# Fitting a minibinder to a WYL domain-containing protein

An aspartate, negatively charged and set in a loop beside an arginine, is the most distinctive residue of this site on a WYL domain-containing protein from Hyphomicrobiales. The neighbouring strands present valines, leucines, a cysteine and further arginines.

Target sequence: MPSATYELFLAAMRGRRQIVCLYQGHRRELCPILLGRTGLEEKCLAYQFGGDTSAGRLPAAGEWKCLKLRDVRDAVLRDGPWRSGAAHSTAQTCMKMVEYDVNPASPYHPVFRL

Starting sequence of the 72-residue helical minibinder: NKMTEDELDAFLQAFVKLGHELLEKNDFKGLRKANRDALAKVDEPKKKSRVKFVVRVFEELAEEKEAELAAQ

A model of the two together, with the target as the first chain:
């Protein structure tokens, strides 16, 4: 049974809405790109375009982040521009089972349609 | 009486759900009340800081939406 965080991130992907949350103690402003799991661990590959990182200041161009959804706290949906960074055309290593991808032509063969 | 981490998570999930419902209805007075009620629920500083984070996000969203509606 998917967690409440998983369902919220899925809702964000379906509506092309941003997520604002705490992740490992830092405010993150995200667009979720891939949603899925490795075993029972729910994961999201997200584009971070605002907030902070554990490694310091976010680059101006943003960064792709592999998130463990169990470490996400207090996520809230936000309207705003959809920000996805550069196109993802290479293999990703964030999750073993990709369940959803915002890209309808996903190269990862997601299990479910968004 | 101290709230467990799991109880706080459940509380904040319910608060976030309520806040989104109020925003969808443009019920900004209701949202401000929900924010005040949530802040009053939790006294422990570290846990209250999580509630404050959510309240601030909803305040930002409400301000943006009120301004957008006023410009229509």
């Amino acid at each position: 049974m998917p967690s409440a965080t998983y369902e919220l991130f899925l809702a964000a992907m379906r509506g092309r809405r941003q997520i604002v949350c705490l992740y490992q103690g830092h405010r993150r402003e995200l667009c979720p790109i891939l949603l899925g799991r490795t075993g029972l661990e729910e994961k999201c590959l997200a584009y971070q375009f605002g907030g902070d990182t554990s490694a310091g200041r976010l680059p101006a161009a943003g960064e792709w982040k592999c998130l463990k959804l169990r470490d996400v706290r207090d996520a809230v949906l936000r309207d705003g521009p959809w920000r996805s960074g550069a196109a993802h055309s290479t293999a990703q290593t964030c999750m073993k089972m990709v369940e959803y991808d915002v890209n309808p032509a996903s190269p990862y063969h997601p299990v479910f349609r968004l | 009486n101290k709230m467990t981490e799991d109880e706080l998570d459940a509380f904040l999930q319910a608060f976030v759900k309520l806040g989104h419902e109020l925003l969808e209805k443009n019920d900004f007075k209701g949202l401000r009340k929900a924010n005040r009620d949530a802040l009053a629920k939790v006294d422990e500083p570290k846990k209250k800081s999580r509630v404050k984070f959510v309240v601030r996000v909803f305040e930002e969203l409400a301000e943006e939406k009120e301004a957008e509606l006023a410009a229509q």

All structures and outcomes here are computed, and none is measured in an experiment. Each variant is made from, and compared with, the template, meaning the best design so far.

## Phe53 to Ile

Changing Phe53 to Ile is expected to hurt binding. From helix 3 of the binder, the phenylalanine rests against the target's Cys21, Leu22, Arg27 and Asp74. With isoleucine, no reliable bound arrangement emerges. Both side chains are hydrophobic, so the smaller, branched one probably lacks the shape to cover this surface.

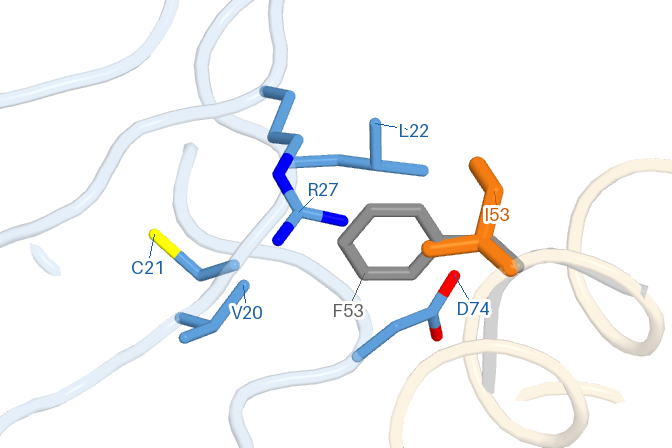
Phe53 to Ile is overlaid on the template's pose, with the old side chain gray, the new one orange, and target residues Val20, Cys21, Leu22, Arg27 and Asp74 blue. Dashes in these pictures mark polar contacts in a single prediction; the text counts only contacts that most of the models share.

## Leu12 to Val and Phe15 to Leu

With Leu12 to Val and Phe15 to Leu, both in helix 1, predicted affinity is higher. Leu12 only grazes the target's Asp74, whereas valine settles against it. Position 15 makes no lasting target contact before or after. Closer packing at position 12 may contribute, but neither change is tested alone, so the credit cannot be assigned. Both enter the template.

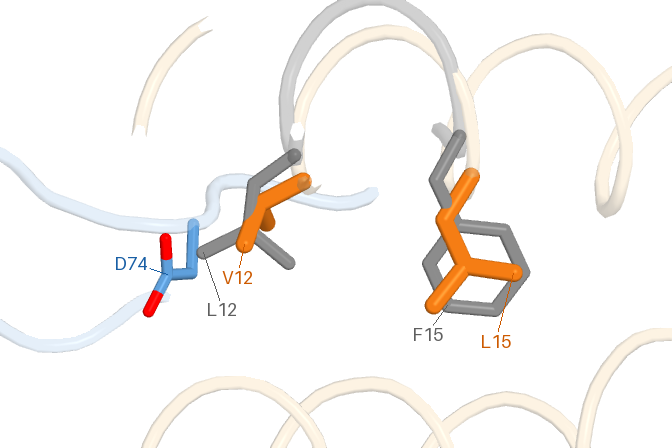
Leu12 to Val and Phe15 to Leu are shown with the target's Asp74.

## Glu60 to Arg

Glu60 to Arg is predicted to be severely damaging. The glutamate, in helix 3, forms a salt bridge with the target's Arg27, and after the change the binder's placement becomes uncertain. Reversing the charge probably turns an attraction into a repulsion between arginines.

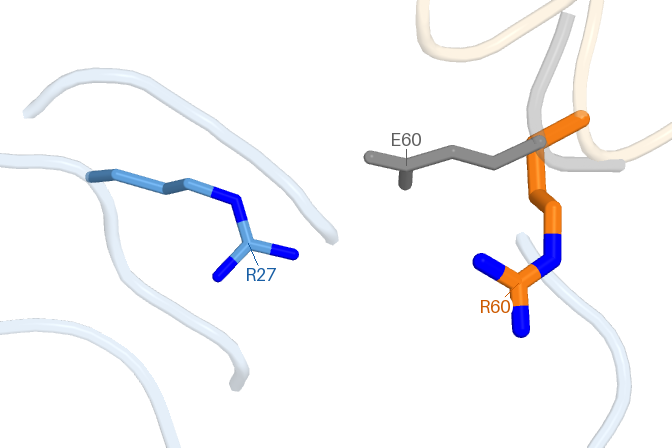
Glu60 to Arg is shown with the target's Arg27.

## Val54 to Arg

Changing Val54 to Arg is predicted to diminish binding sharply. This helix 3 valine lies against the target's Asp74. Arginine could in principle pair with that aspartate, yet the variant has no convincing docked position. A likely explanation is that the long side chain cannot fit where the compact valine sits.

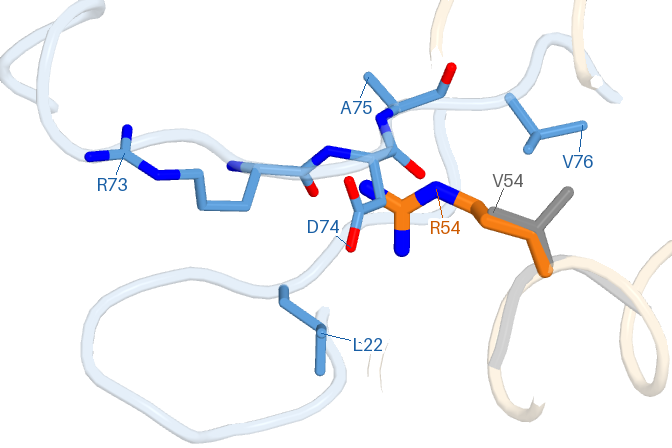
Val54 to Arg is overlaid on the template's pose, near target residues Leu22, Arg73, Asp74, Ala75 and Val76.

## Phe53 to Asp

With Phe53 to Asp, predicted affinity is far lower. In the current template, the ring touches the target's Val20 as well as Cys21, Leu22, Arg27 and Asp74. Aspartate yields no dependable complex, plausibly because it removes most of the nonpolar surface and brings a negative charge close to Asp74.

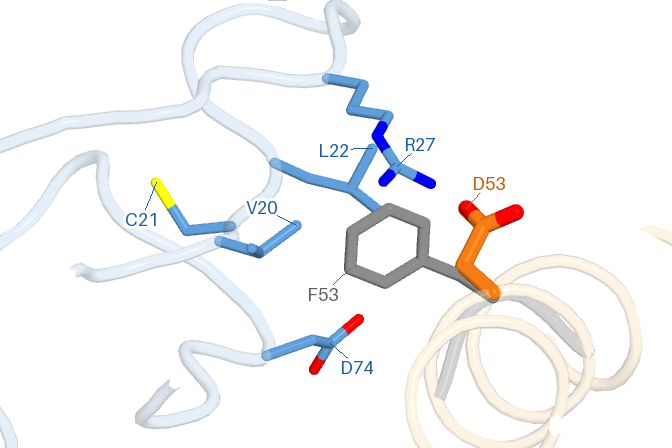
Phe53 to Asp is superimposed on the template's pose, with target residues Val20, Cys21, Leu22, Arg27 and Asp74.

## Phe53 to Tyr

Phe53 to Tyr is expected to hurt greatly. Tyrosine retains the ring that covers the target's strand residues Val20 to Leu22 and adds only a hydroxyl, yet the binder can no longer be placed with confidence. The hydroxyl may lack room or a hydrogen-bond partner. Even a conservative change can be costly in a close fit.

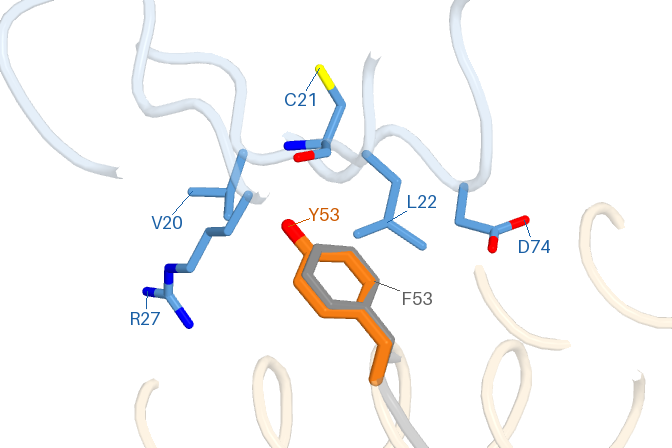
Phe53 to Tyr is laid over the template's pose, beside target residues Val20, Cys21, Leu22, Arg27 and Asp74.

## Glu68 to Arg

Changing Glu68 to Arg is predicted to be advantageous. Position 68 lies toward the end of helix 3, where neither side chain makes persistent contact with the target, so the contacts do not explain the gain. Arg68 joins Val12 and Leu15 in the template.

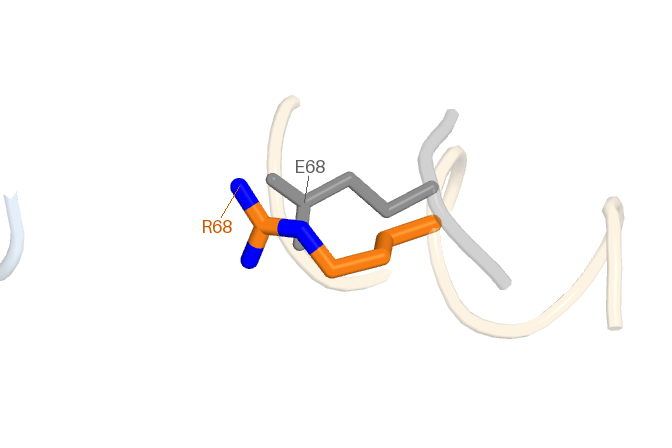
Glu68 to Arg is shown with no target residue near enough to draw.

## Asp9 to Glu

Asp9 to Glu is predicted to diminish binding. The aspartate, in helix 1, only brushes the target's Arg73, while the longer glutamate forms a salt bridge with it. This apparently favorable contact leaves the loss unexplained, and shows that gaining a salt bridge need not improve a design. The template keeps Asp9.

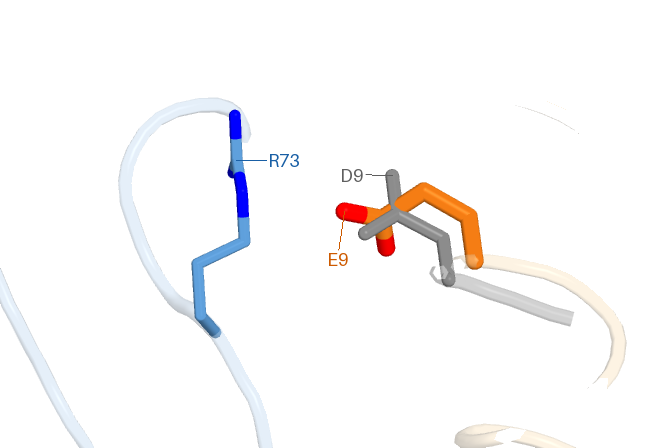
Asp9 to Glu is shown with the target's Arg73.

## Arg50 to Leu

With Arg50 to Leu, predicted affinity is much lower. Arg50, in helix 3, lies against the target's Arg73 and Asp74, forming a salt bridge with the latter. Leucine removes the close approach of like charges at Arg73, but leaves the binding arrangement unresolved. The attraction to Asp74 seems to outweigh that repulsion.

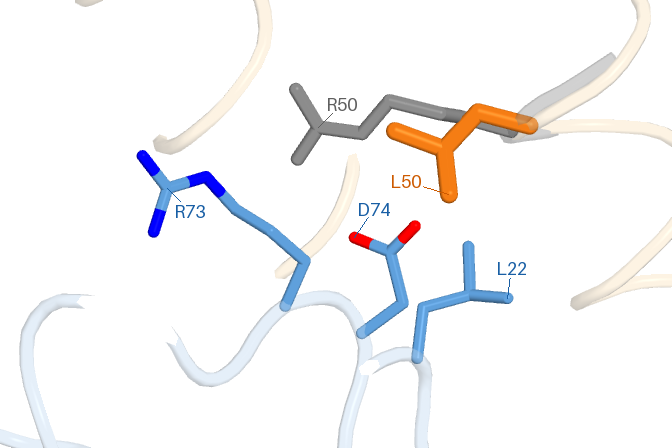
Arg50 to Leu is overlaid on the template's pose, with target residues Leu22, Arg73 and Asp74.

## Phe53 to Trp

Changing Phe53 to Trp is predicted to be highly damaging. The phenylalanine's contacts with the target's Val20, Cys21, Leu22, Arg27 and Asp74 give way to a poorly defined complex. Tryptophan is aromatic too, but its fused rings are probably too bulky. Together with the earlier changes here, this suggests a surface closely matched to a plain phenyl ring.

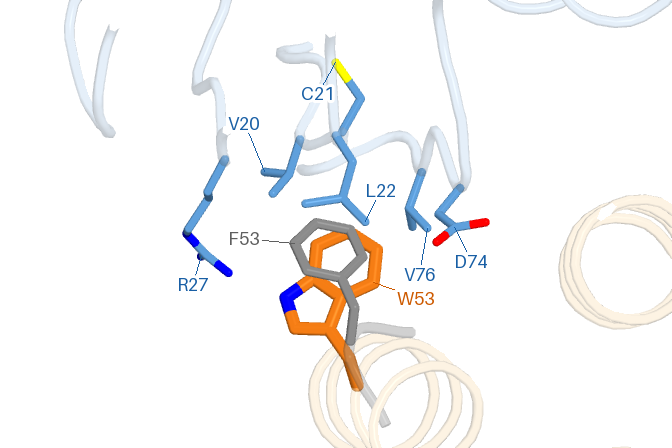
Phe53 to Trp is shown among target residues Val20, Cys21, Leu22, Arg27, Asp74 and Val76.

## Phe58 to Arg

Phe58 to Arg is expected to hurt binding badly. This helix 3 ring meets the target's Val76, as do the binder's Val16, His20 and Val57. With arginine, no trustworthy placement is found. A charge probably disrupts this largely nonpolar cluster, and may also disturb how the binder's helices fit together.

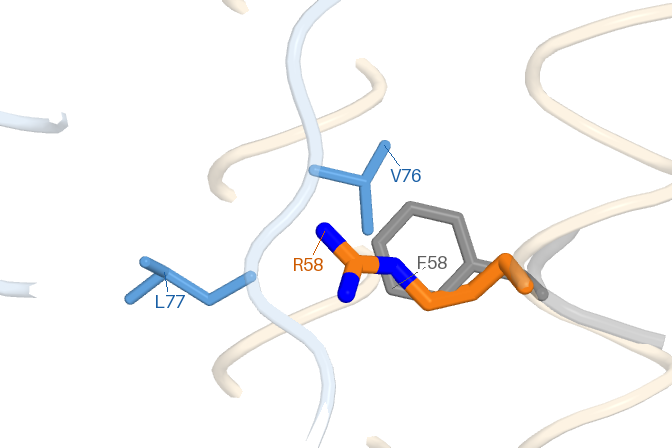
Phe58 to Arg is superimposed on the template's pose, beside the target's Val76 and Leu77.

## Gln13 to Gly and Phe53 to Met

Together, Gln13 to Gly and Phe53 to Met are predicted to diminish binding greatly. Gln13, in helix 1, has only a glancing contact with the target's Ala4, while Phe53 covers the patch around the target's Leu22. The variant has no well-defined bound position. Flexible methionine may replace the flat ring poorly, and glycine may weaken the helix, but their effects cannot be separated.

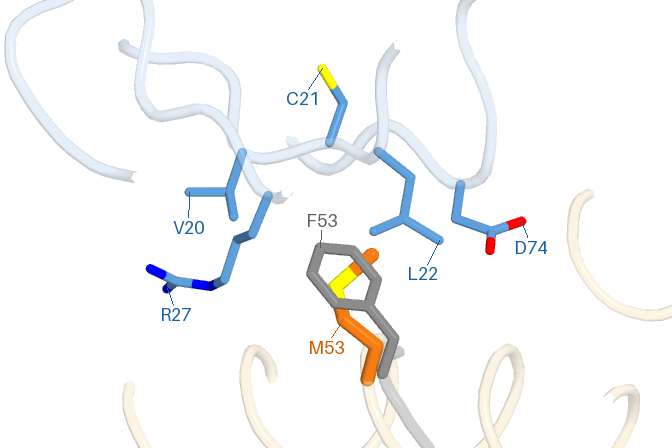
Phe53 to Met is shown with target residues Val20, Cys21, Leu22, Arg27 and Asp74.

## His20 to Lys and Glu60 to Asp

With His20 to Lys and Glu60 to Asp, predicted affinity is far lower. His20, in helix 1, rests on the target's Val76 and Leu77 and hydrogen-bonds to the Leu77 backbone, while Glu60 pairs with the target's Arg27. How the variant docks is uncertain. Lysine may fail to reproduce the histidine ring's geometry, and the shorter aspartate may not reach Arg27. Either or both could be responsible.

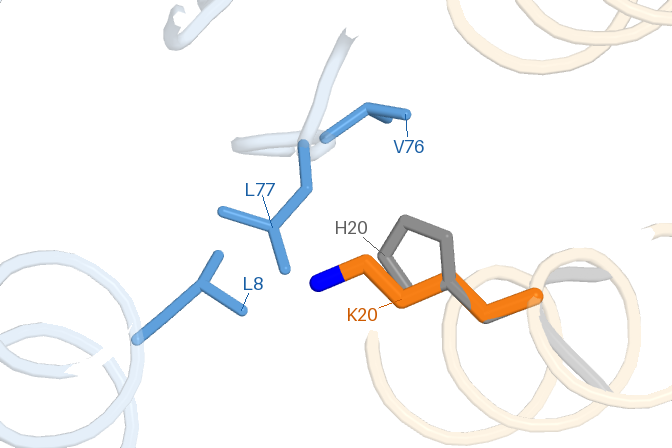
His20 to Lys is laid over the template's pose, with target residues Leu8, Val76 and Leu77.

## Val12 to Asn

Changing Val12 to Asn is predicted to boost binding strongly. Like valine, asparagine sits against the target's Asp74, but it also makes a hydrogen bond to it. An amide is a natural donor for an aspartate, which probably accounts for the gain. The progression from leucine through valine to asparagine suggests that a compact, polar side chain suits this position. Asn12 enters the template.

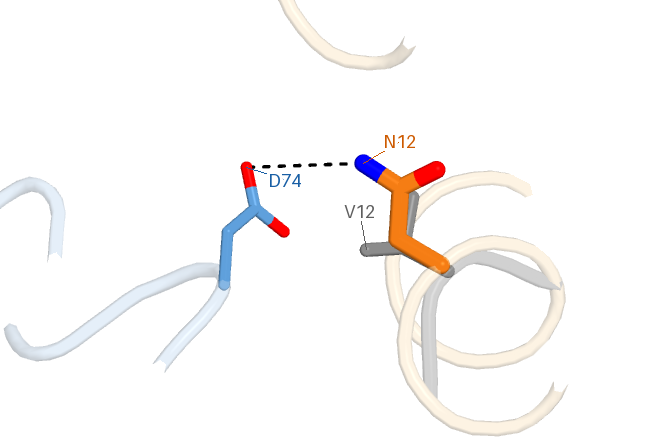
Val12 to Asn is shown with the target's Asp74.

## Arg50 to Glu

Arg50 to Glu is predicted to be very damaging. The arginine's salt bridge with the target's Asp74 and its packing against Arg73 are lost, and glutamate places its own negative charge near Asp74. As with leucine, losing the bridge is a likely cause, here compounded by repulsion.

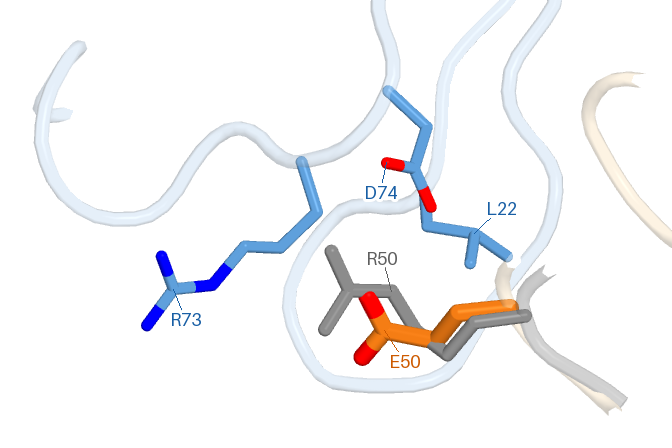
Arg50 to Glu is shown with target residues Leu22, Arg73 and Asp74.

## Arg50 to Leu and Glu60 to Asp

Combining Arg50 to Leu with Glu60 to Asp is expected to hurt severely. The original side chains form salt bridges with the target's Asp74 and Arg27, respectively, and the variant cannot be reliably positioned. Arg50 to Leu alone causes a large predicted loss in an earlier template and could suffice here, so the effect of Asp60 remains unknown.

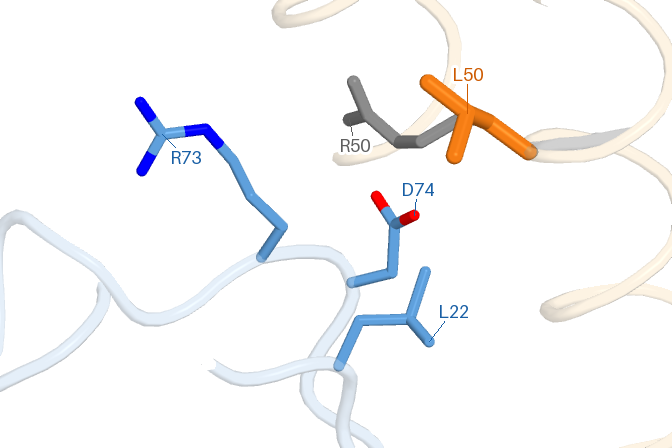
Arg50 to Leu is superimposed on the template's pose, near target residues Leu22, Arg73 and Asp74.

## The resulting design

The best design is the Val12 to Asn variant. Relative to the start, it carries Leu12 to Asn, Phe15 to Leu and Glu68 to Arg. Its predicted affinity is far higher than that of the starting design, and its interface is modelled with confidence.

Final sequence: NKMTEDELDAFNQALVKLGHELLEKNDFKGLRKANRDALAKVDEPKKKSRVKFVVRVFEELAEEKEARLAAQ

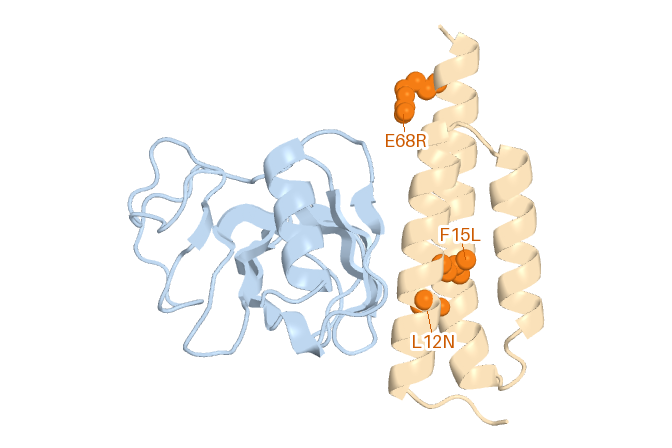
The whole final complex is shown with the target pale blue, the binder pale orange, and side chains that differ from the start as orange spheres.

## What this target wants from a binder

The predictions favor a binder that surrounds the target's Asp74 with complementary side chains: a compact hydrogen-bond donor in Asn12, a positive charge in Arg50 and a small nonpolar group in Val54.

Over the target's strands, they favor phenylalanine at binder position 53, where Ile, Asp, Tyr and Trp all lower predicted affinity, as does Met alongside another change. The binder's Val16, Val57 and Phe58 supply nonpolar cover for the target's Val76, His20 hydrogen-bonds to the target's Leu77 backbone, and Leu61 meets the target's Arg78. Of these supporting positions, only Phe58 is varied on its own.

Acidic side chains complete the modelled interface, with Glu60 pairing with the target's Arg27 and, in the final design, Asp9 with the target's Arg73. The predictions argue against lengthening Asp9, placing arginine at position 54 or 58, removing the positive charge at 50, reversing the charge at 60, or altering the ring at 53.